# A helical minibinder against an M48 peptidase domain

The binder covers a largely helical surface of the peptidase M48 domain-containing protein from Rhodophyticola porphyridii, where leucines and aromatic side chains lie among polar groups and beside a short loop. All structures here are models, and every effect on binding is predicted from them rather than measured.

Target sequence: MNAYAAQMNASLTFLYLHELAHHTLGHLESGNRTLSISREQEAAADRWAIRIMVESDLAAPAAALPMMRFLVLLGGETLEDERRSTHPLGMRRMRDSMRYAAELHRRRGDHELADETLDAMEAAEEFMP

Starting binder, 63 residues: MSLLAFFIMNMSKEELKEFIEILKELVDNVSDSYSKFKKQSEKKIKFYEKYLDNPAKYFPELV

Here is the predicted structure of the unmutated complex.
Amino acid sequence: MNAYAAQMNASLTFLYLHELAHHTLGHLESGNRTLSISREQEAAADRWAIRIMVESDLAAPAAALPMMRFLVLLGGETLEDERRSTHPLGMRRMRDSMRYAAELHRRRGDHELADETLDAMEAAEEFMP
Amino acid sequence: MSLLAFFIMNMSKEELKEFIEILKELVDNVSDSYSKFKKQSEKKIKFYEKYLDNPAKYFPELV
């Protein structure tokens, strides 16, 4: 698989898992939620998506960085923001997702992959205006 | 419309077939302890397969 295809597959996998995580984790059910939980719910969906990507061993989370960077540059919120708090992708979420991916890689003994994930994250941040 | 739905609508049949196979492999590789996720994914995969076979009939769910 060439690098473009791997990046596209990882990006689509992350998007799929993130959106499905809201259903799996019950974020779309009525109840006694507060608005502060909305940001926590987005972070939980990110972490859930990253965990599944790492555990399934199908797509490297770092391969989704070009798409994530693109979404940060677009202001993320405008494409998915039906409310100010829904589905925003910013620099903090991108960084937190890659740090979590690296943590999971280390727990699995994949220290070289963890280092590569953090290096890719730092490079993506350097290209951000 | 979600960003994922936008990408799905703009895939060729060959790209969507490949994405569906990736999702099936994902479900197979995930522990059975994620039963709710696996059930929800199987339903979504079946929807994508129906969309692949008849895009005109199912397009409202992607918009």
């Amino acid at each position: 698989m060439n690098a473009y295809a791997a990046q596209m597959n990882a990006s689509l996998t992350f998007l799929y898992l993130h959106e499905l995580a809201h259903h799996t984790l019950g974020h779309l059910e009525s109840g006694n939620r507060t608005l502060s939980i909305s940001r926590e719910q987005e972070a939980a969906a990110d972490r859930w998506a990253i965990r599944i990507m790492v555990e399934s061993d199908l797509a490297a989370p770092a391969a989704a960085l070009p798409m994530m960077r693109f979404l940060v540059l677009l202001g993320g919120e405008t494409l998915e923001d039906e409310r100010r708090s829904t589905h925003p992708l910013g620099m903090r979420r991108m960084r937190d997702s890659m740090r979590y991916a690296a943590e999971l890689h280390r727990r699995r003994g994949d220290h070289e992959l963890a280092d590569e994930t953090l290096d890719a994250m730092e490079a993506a941040e350097e290209f951000m205006p | 419309m979600s960003l994922l739905a936008f990408f799905i609508m703009n895939m060729s049949k060959e790209e969507l077939k490949e994405f569906i196979e990736i999702l099936k492999e994902l479900v197979d590789n995930v522990s059975d302890s994620y039963s709710k996720f696996k059930k929800q994914s199987e339903k979504k995969i079946k929807f994508y397969e129906k969309y692949l076979d008849n895009p005109a009939k199912y397009f409202p769910e992607l918009v």

The binder engages the target with three helices. Helix 1 lies against target L12, L15, Y16 and L71, helix 2 runs from target N9 past Y16 to L58, and helix 3 meets target Y16, L20, T24 and W48. Mutations always refer to the binder, and each variant is compared with the parent sequence, the best design up to that point.

## 1. I22P/E25L/F37D

I22P/E25L/F37D is predicted to impair binding severely. In the parent sequence, I22 touches target N9, E25 touches target L58, and F37 rests on target L17, L20 and W48. The variant has no reliable pose. Proline may disrupt helix 2, but the three effects cannot be separated.

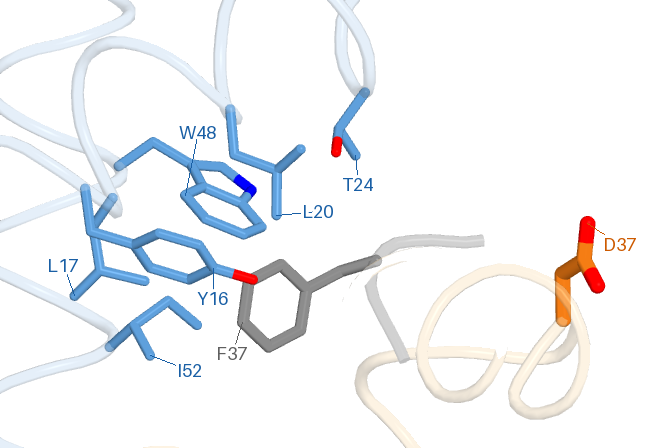
F37D overlaid on the parent pose near target L17, L20 and W48, with the old side chain gray, the new one orange and target residues blue. Dashes in these pictures mark polar contacts in a single prediction; the text goes by what most predictions agree on, which may be fewer bonds.

## 2. L4I

L4I is predicted to impair binding. L4, in helix 1, leans on target Y16, and with isoleucine the binder cannot be placed with confidence. The two residues are isomers, so shape probably matters: isoleucine branches closer to the backbone and suits a helix less well.

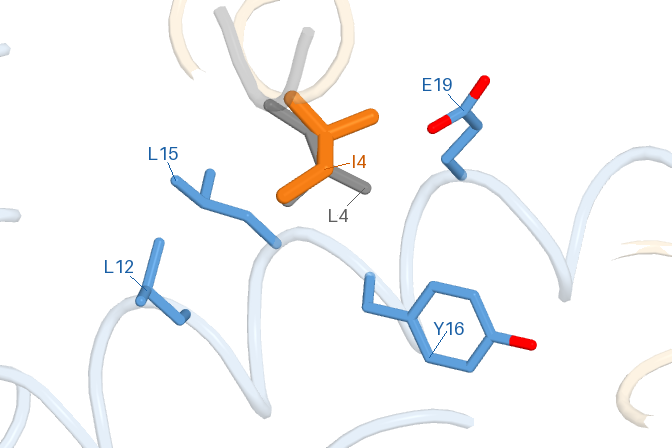
L4I beside target L12, L15 and Y16.

## 3. I22V/N29R/S41T

Together, I22V/N29R/S41T are predicted to improve binding, and this becomes the parent sequence. V22 keeps the contact with target N9. Where N29 only touches target S56, the longer R29 also reaches L58 and hydrogen-bonds to the backbone of S56 and D57. T41 retains the hydrogen bond to target Y16 and adds packing. Arginine suits exposed loop carbonyls, although its contribution is not isolated.

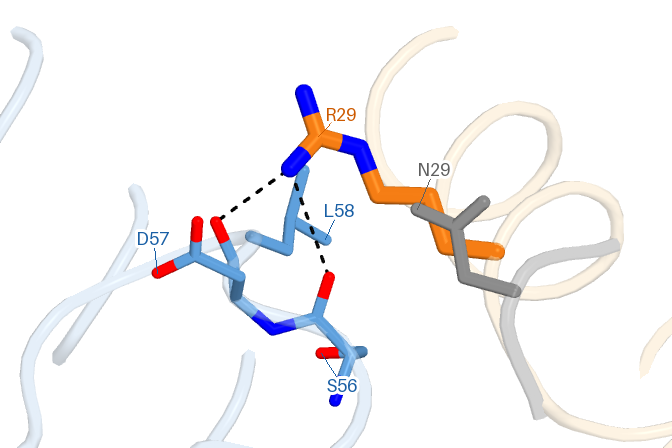
N29R beside target S56, D57 and L58.

## 4. T41S

Restoring serine with T41S is predicted to improve binding, and the change is kept. Both side chains hydrogen-bond from helix 3 to target Y16, but only threonine also packs against it here. The lost contact does not explain the gain; serine may simply fit the helix more comfortably. The previous improvement therefore seems to come from I22V, N29R or both.

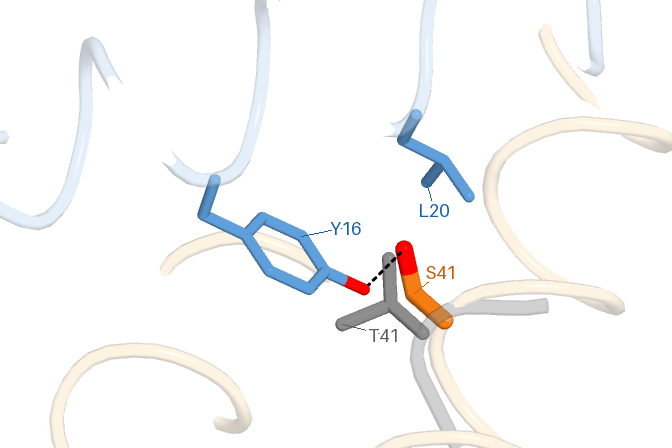
T41S beside target Y16 and L20.

## 5. S2L/K36S/Q40R

S2L/K36S/Q40R is predicted to impair binding. Position 2 has no stable contact in either form. In helix 3, S36 loses the contact of K36 with target T24, while R40 keeps target L20 but trades the T24 hydrogen bond for packing on H23. Binder M1 gains target E19, and binder L26 loses target Y16. Loosening around T24 is one possible cause.

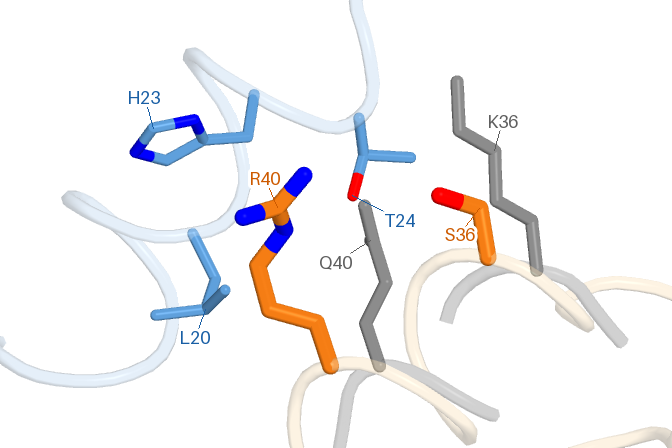
Q40R and K36S near target L20, H23 and T24.

## 6. L3M/F19M/L26Y

The combination L3M/F19M/L26Y is predicted to impair binding greatly, and it yields no dependable complex. All three original side chains make nonpolar contacts: L3 with target L15 and L71, F19 with target L12, and L26 with target Y16, L17 and L58. Any of the replacements could spoil this fit.

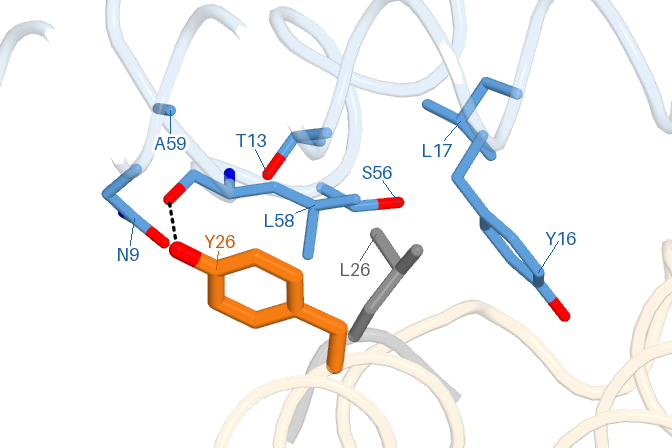
L26Y among target Y16, L17 and L58.

## 7. F37D

On its own, F37D is predicted to improve binding, and it joins the parent sequence. F37 spreads over target Y16, L17, L20 and W48. Aspartate keeps only W48 of these, but touches and hydrogen-bonds to target T24. Nearby, binder S41 gains packing on target Y16 and binder K36 leaves T24.

A short hydrogen-bond acceptor apparently suits this spot better than a large ring. The result also casts suspicion on the other two mutations in variant 1.

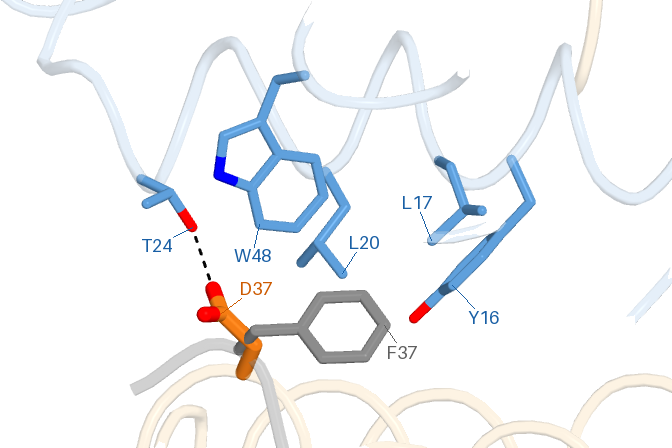
F37D near target L20, T24 and W48.

## 8. L4N/M11W/D37Y

A large impairment of binding is predicted for L4N/M11W/D37Y, which has no trustworthy pose. Asparagine replaces the leucine against target Y16, bulky tryptophan replaces the methionine on target L12, and tyrosine displaces the carboxylate bonded to target T24. Each is a plausible liability.

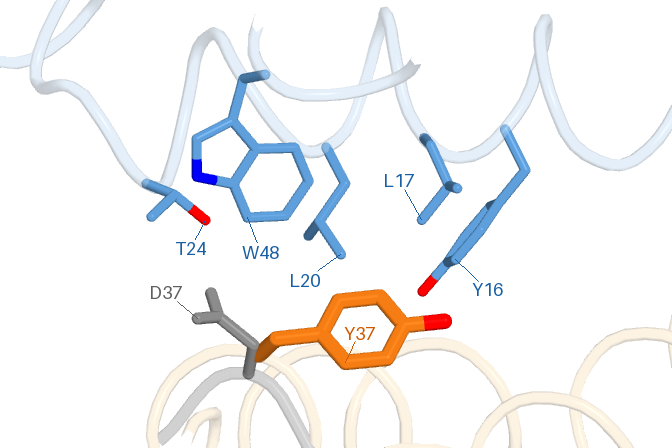
D37Y near target L20, T24 and W48.

## 9. F7L/M11I/L26K

F7L/M11I/L26K is predicted to impair binding sharply. In the parent sequence, F7 covers target L15, M11 meets target L12, and L26 nestles among target Y16, L17 and L58. A charge in that last, nonpolar setting could be costly, but the variant's placement is uncertain and the other mutations may contribute.

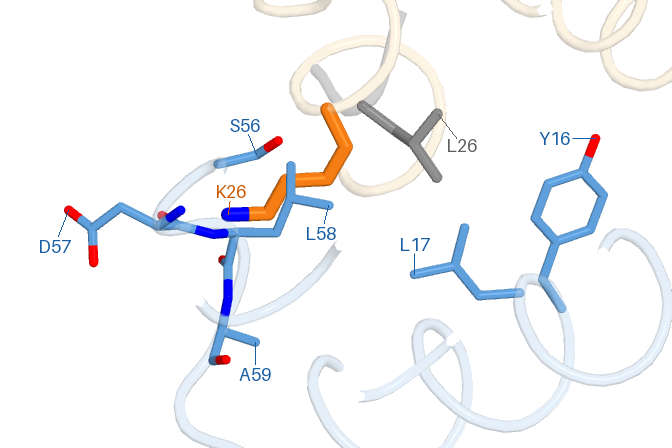
L26K overlaid on the parent pose near target Y16, L17 and L58.

## 10. S41R

The single mutation S41R is predicted to impair binding severely. S41 sits against target Y16 and hydrogen-bonds to it, whereas arginine leaves the binder without a well-defined position. Since even threonine fares worse than serine, there may be little room here.

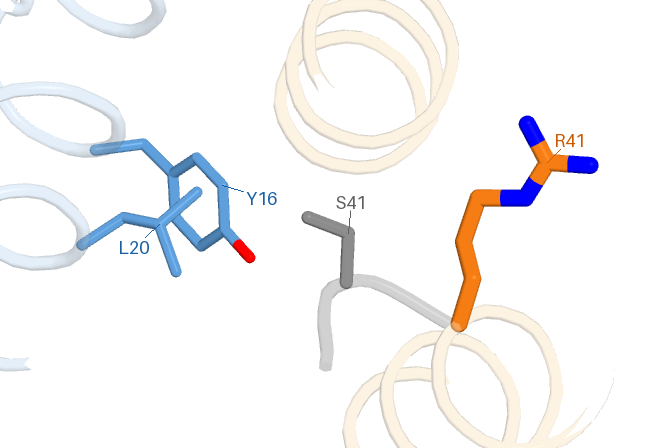
S41R overlaid on the parent pose beside target Y16 and L20.

## 11. L26Y

L26Y alone is predicted to impair binding greatly, and no convincing pose emerges. The space that leucine fills between target Y16, L17 and L58 is probably ill-suited to a larger, rigid ring with a polar tip. This mutation could by itself account for variant 6, leaving L3M and F19M unresolved.

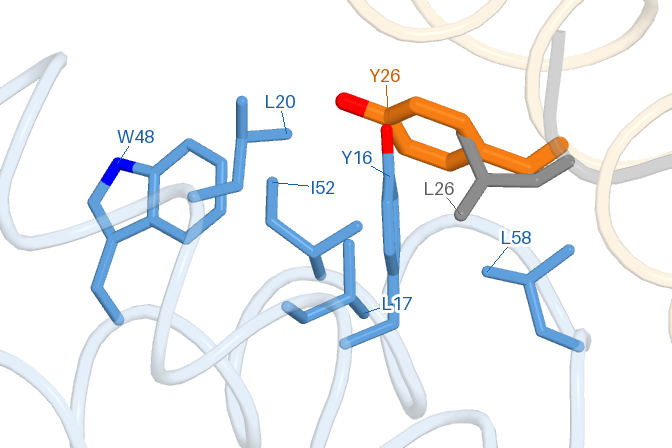
L26Y near target Y16, L17 and L58.

## 12. F19I/L23F/K44L

For F19I/L23F/K44L, the prediction is a severe impairment of binding. All three original residues touch target Y16, and F19 also meets target L12. The replacements are hydrophobic, yet the complex cannot be modeled reliably. This suggests that shape matters around Y16, without singling out one mutation.

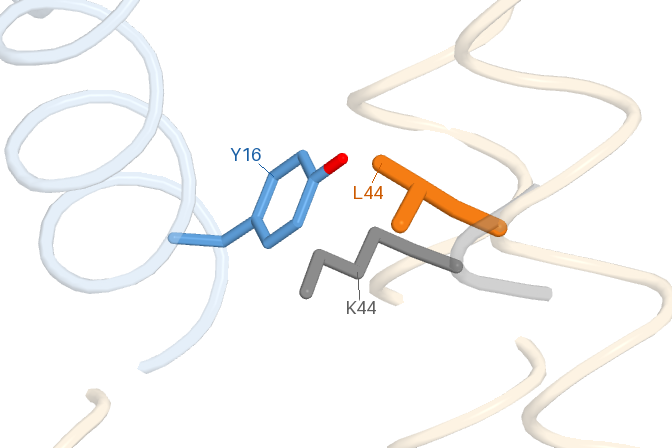
K44L overlaid on the parent pose beside target Y16.

## 13. D37V

D37V is predicted to impair binding. Valine keeps target W48 and picks up L20, but gives up both the packing and the hydrogen bond with T24. New contacts from binder V22 and E25 to target L58 evidently do not compensate. Both phenylalanine and valine now trail aspartate, which supports a role for the polar link to T24.

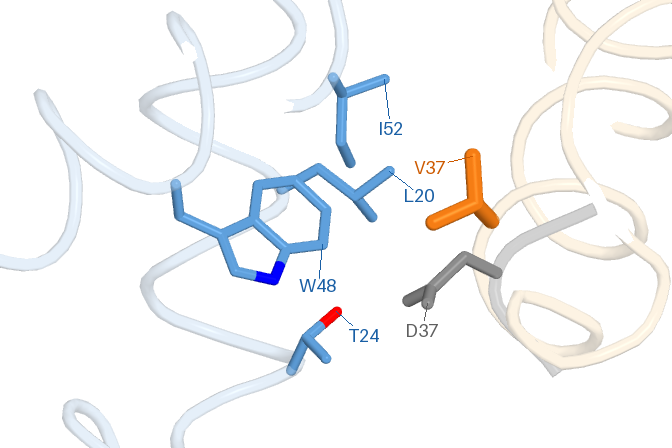
D37V near target L20, T24 and W48.

## 14. K44P

K44P is predicted to impair binding drastically. K44 lies against target Y16, and the proline variant adopts no clear binding arrangement. Proline removes the long side chain and lacks a backbone amide hydrogen, so it may also distort helix 3.

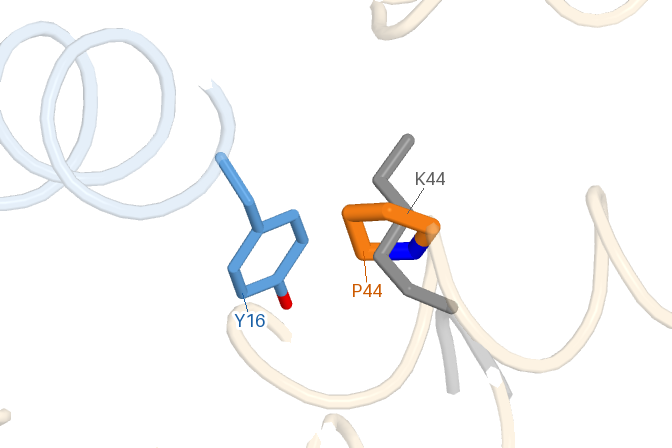
K44P beside target Y16.

## 15. L3E/V30Y

The pair L3E/V30Y is predicted to impair binding strongly. E3 keeps target L71 and hydrogen-bonds to the backbone of L89, but loses L15. In the loop after helix 2, V30 only grazes target I52, S56 and L58, whereas Y30 packs against I52. A carboxylate on a leucine patch may be unfavorable, tyrosine may be too bulky, or both.

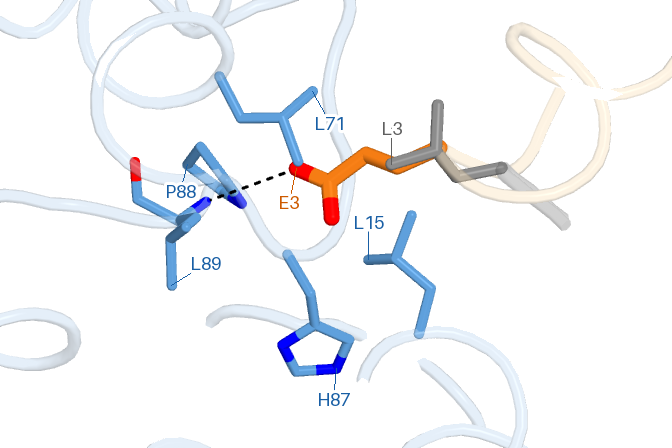
L3E near target L15, L71 and L89.

## 16. Y34F

Y34F is predicted to impair binding greatly, although it removes only a hydroxyl. Y34, in the loop before helix 3, rests on target W48 and I52 and hydrogen-bonds to E55. F34 loses that bond and exchanges I52 for L20, while binder D37 loses target W48. The hydroxyl probably anchors the ring and helps position the neighboring helix.

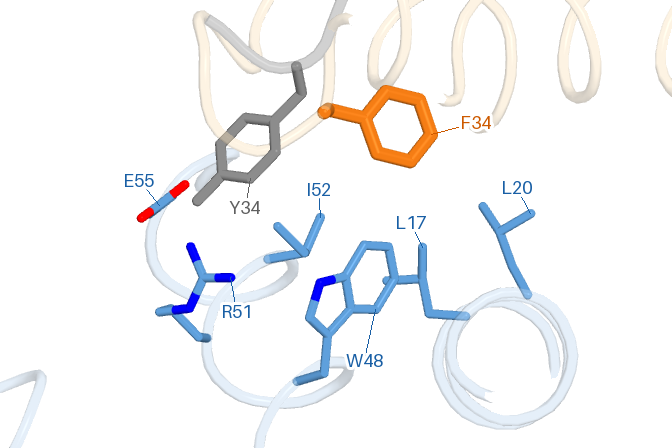
Y34F near target L20, W48, I52 and E55.

## 17. E18S/V30M

E18S/V30M is predicted to improve binding, and both mutations are carried forward. E18, in helix 2, has no lasting target contact, and S18 merely brushes target N9. M30 turns the glancing contact of valine with target I52 into real packing, and binder L4 gains target L15.

Y30 also reaches I52 in variant 15, so that contact alone guarantees nothing. Flexible methionine may fit more easily, but its effect cannot be separated from that of E18S.

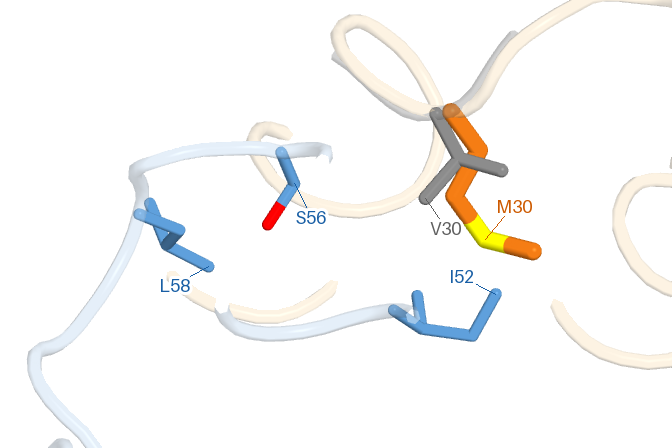
V30M near target I52, S56 and L58.

## 18. L23N

L23N is predicted to impair binding severely. L23 presses from helix 2 onto target Y16, and with asparagine the pose becomes unreliable. An amide of similar size probably cannot replace leucine's nonpolar contact with the ring, and it is also less favorable in a helix.

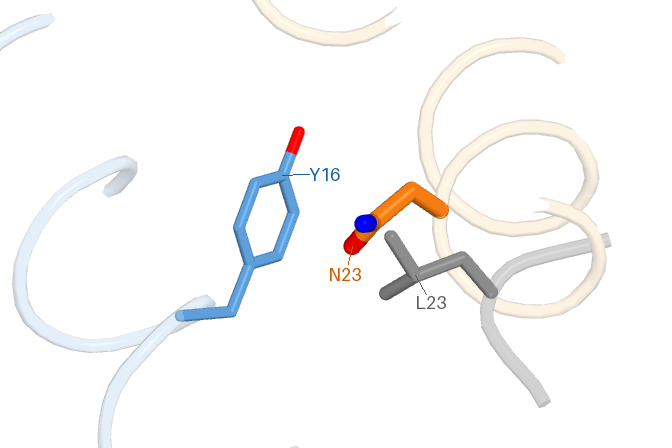
L23N beside target Y16.

## What this target wants from a binder

The best design is variant 17, which carries E18S/I22V/N29R/V30M/F37D. It has a confidently modeled interface and is predicted to bind far better than the starting binder.

Final sequence: MSLLAFFIMNMSKEELKSFIEVLKELVDRMSDSYSKDKKQSEKKIKFYEKYLDNPAKYFPELV

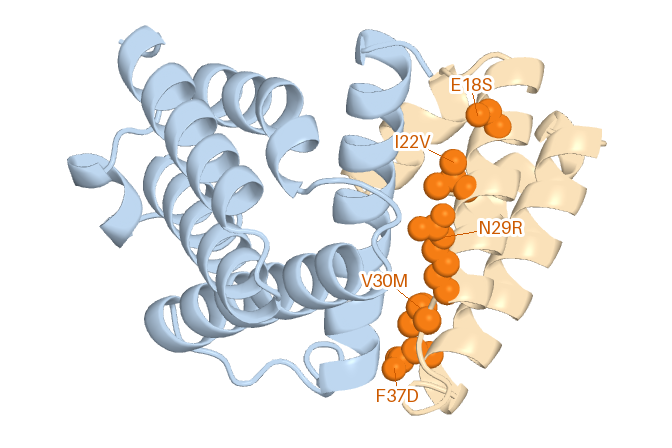
The final complex, with the target pale blue, the binder pale orange and side chains that differ from the start as orange spheres.

The predictions favor a close fit around target Y16, with leucines at binder positions 4, 23 and 26 and a small serine at 41. Binder K44 also touches this ring, while L3, F7, M11 and F19 cover target L12, L15 and L71. Those four are changed only in combinations, so their individual requirements remain uncertain.

Around this core, the models prefer specific polar partners: binder Y34 for target E55 and binder D37 for target T24. Binder R29 at the target's S56–D57 backbone and binder M30 on target I52 belong to favorable combinations, though neither is tested alone.

The predictions argue against bulk at binder positions 26 and 41, isoleucine at 4, a polar amide at 23, proline within the helices, loss of the hydroxyl at 34, and a purely hydrophobic side chain at 37.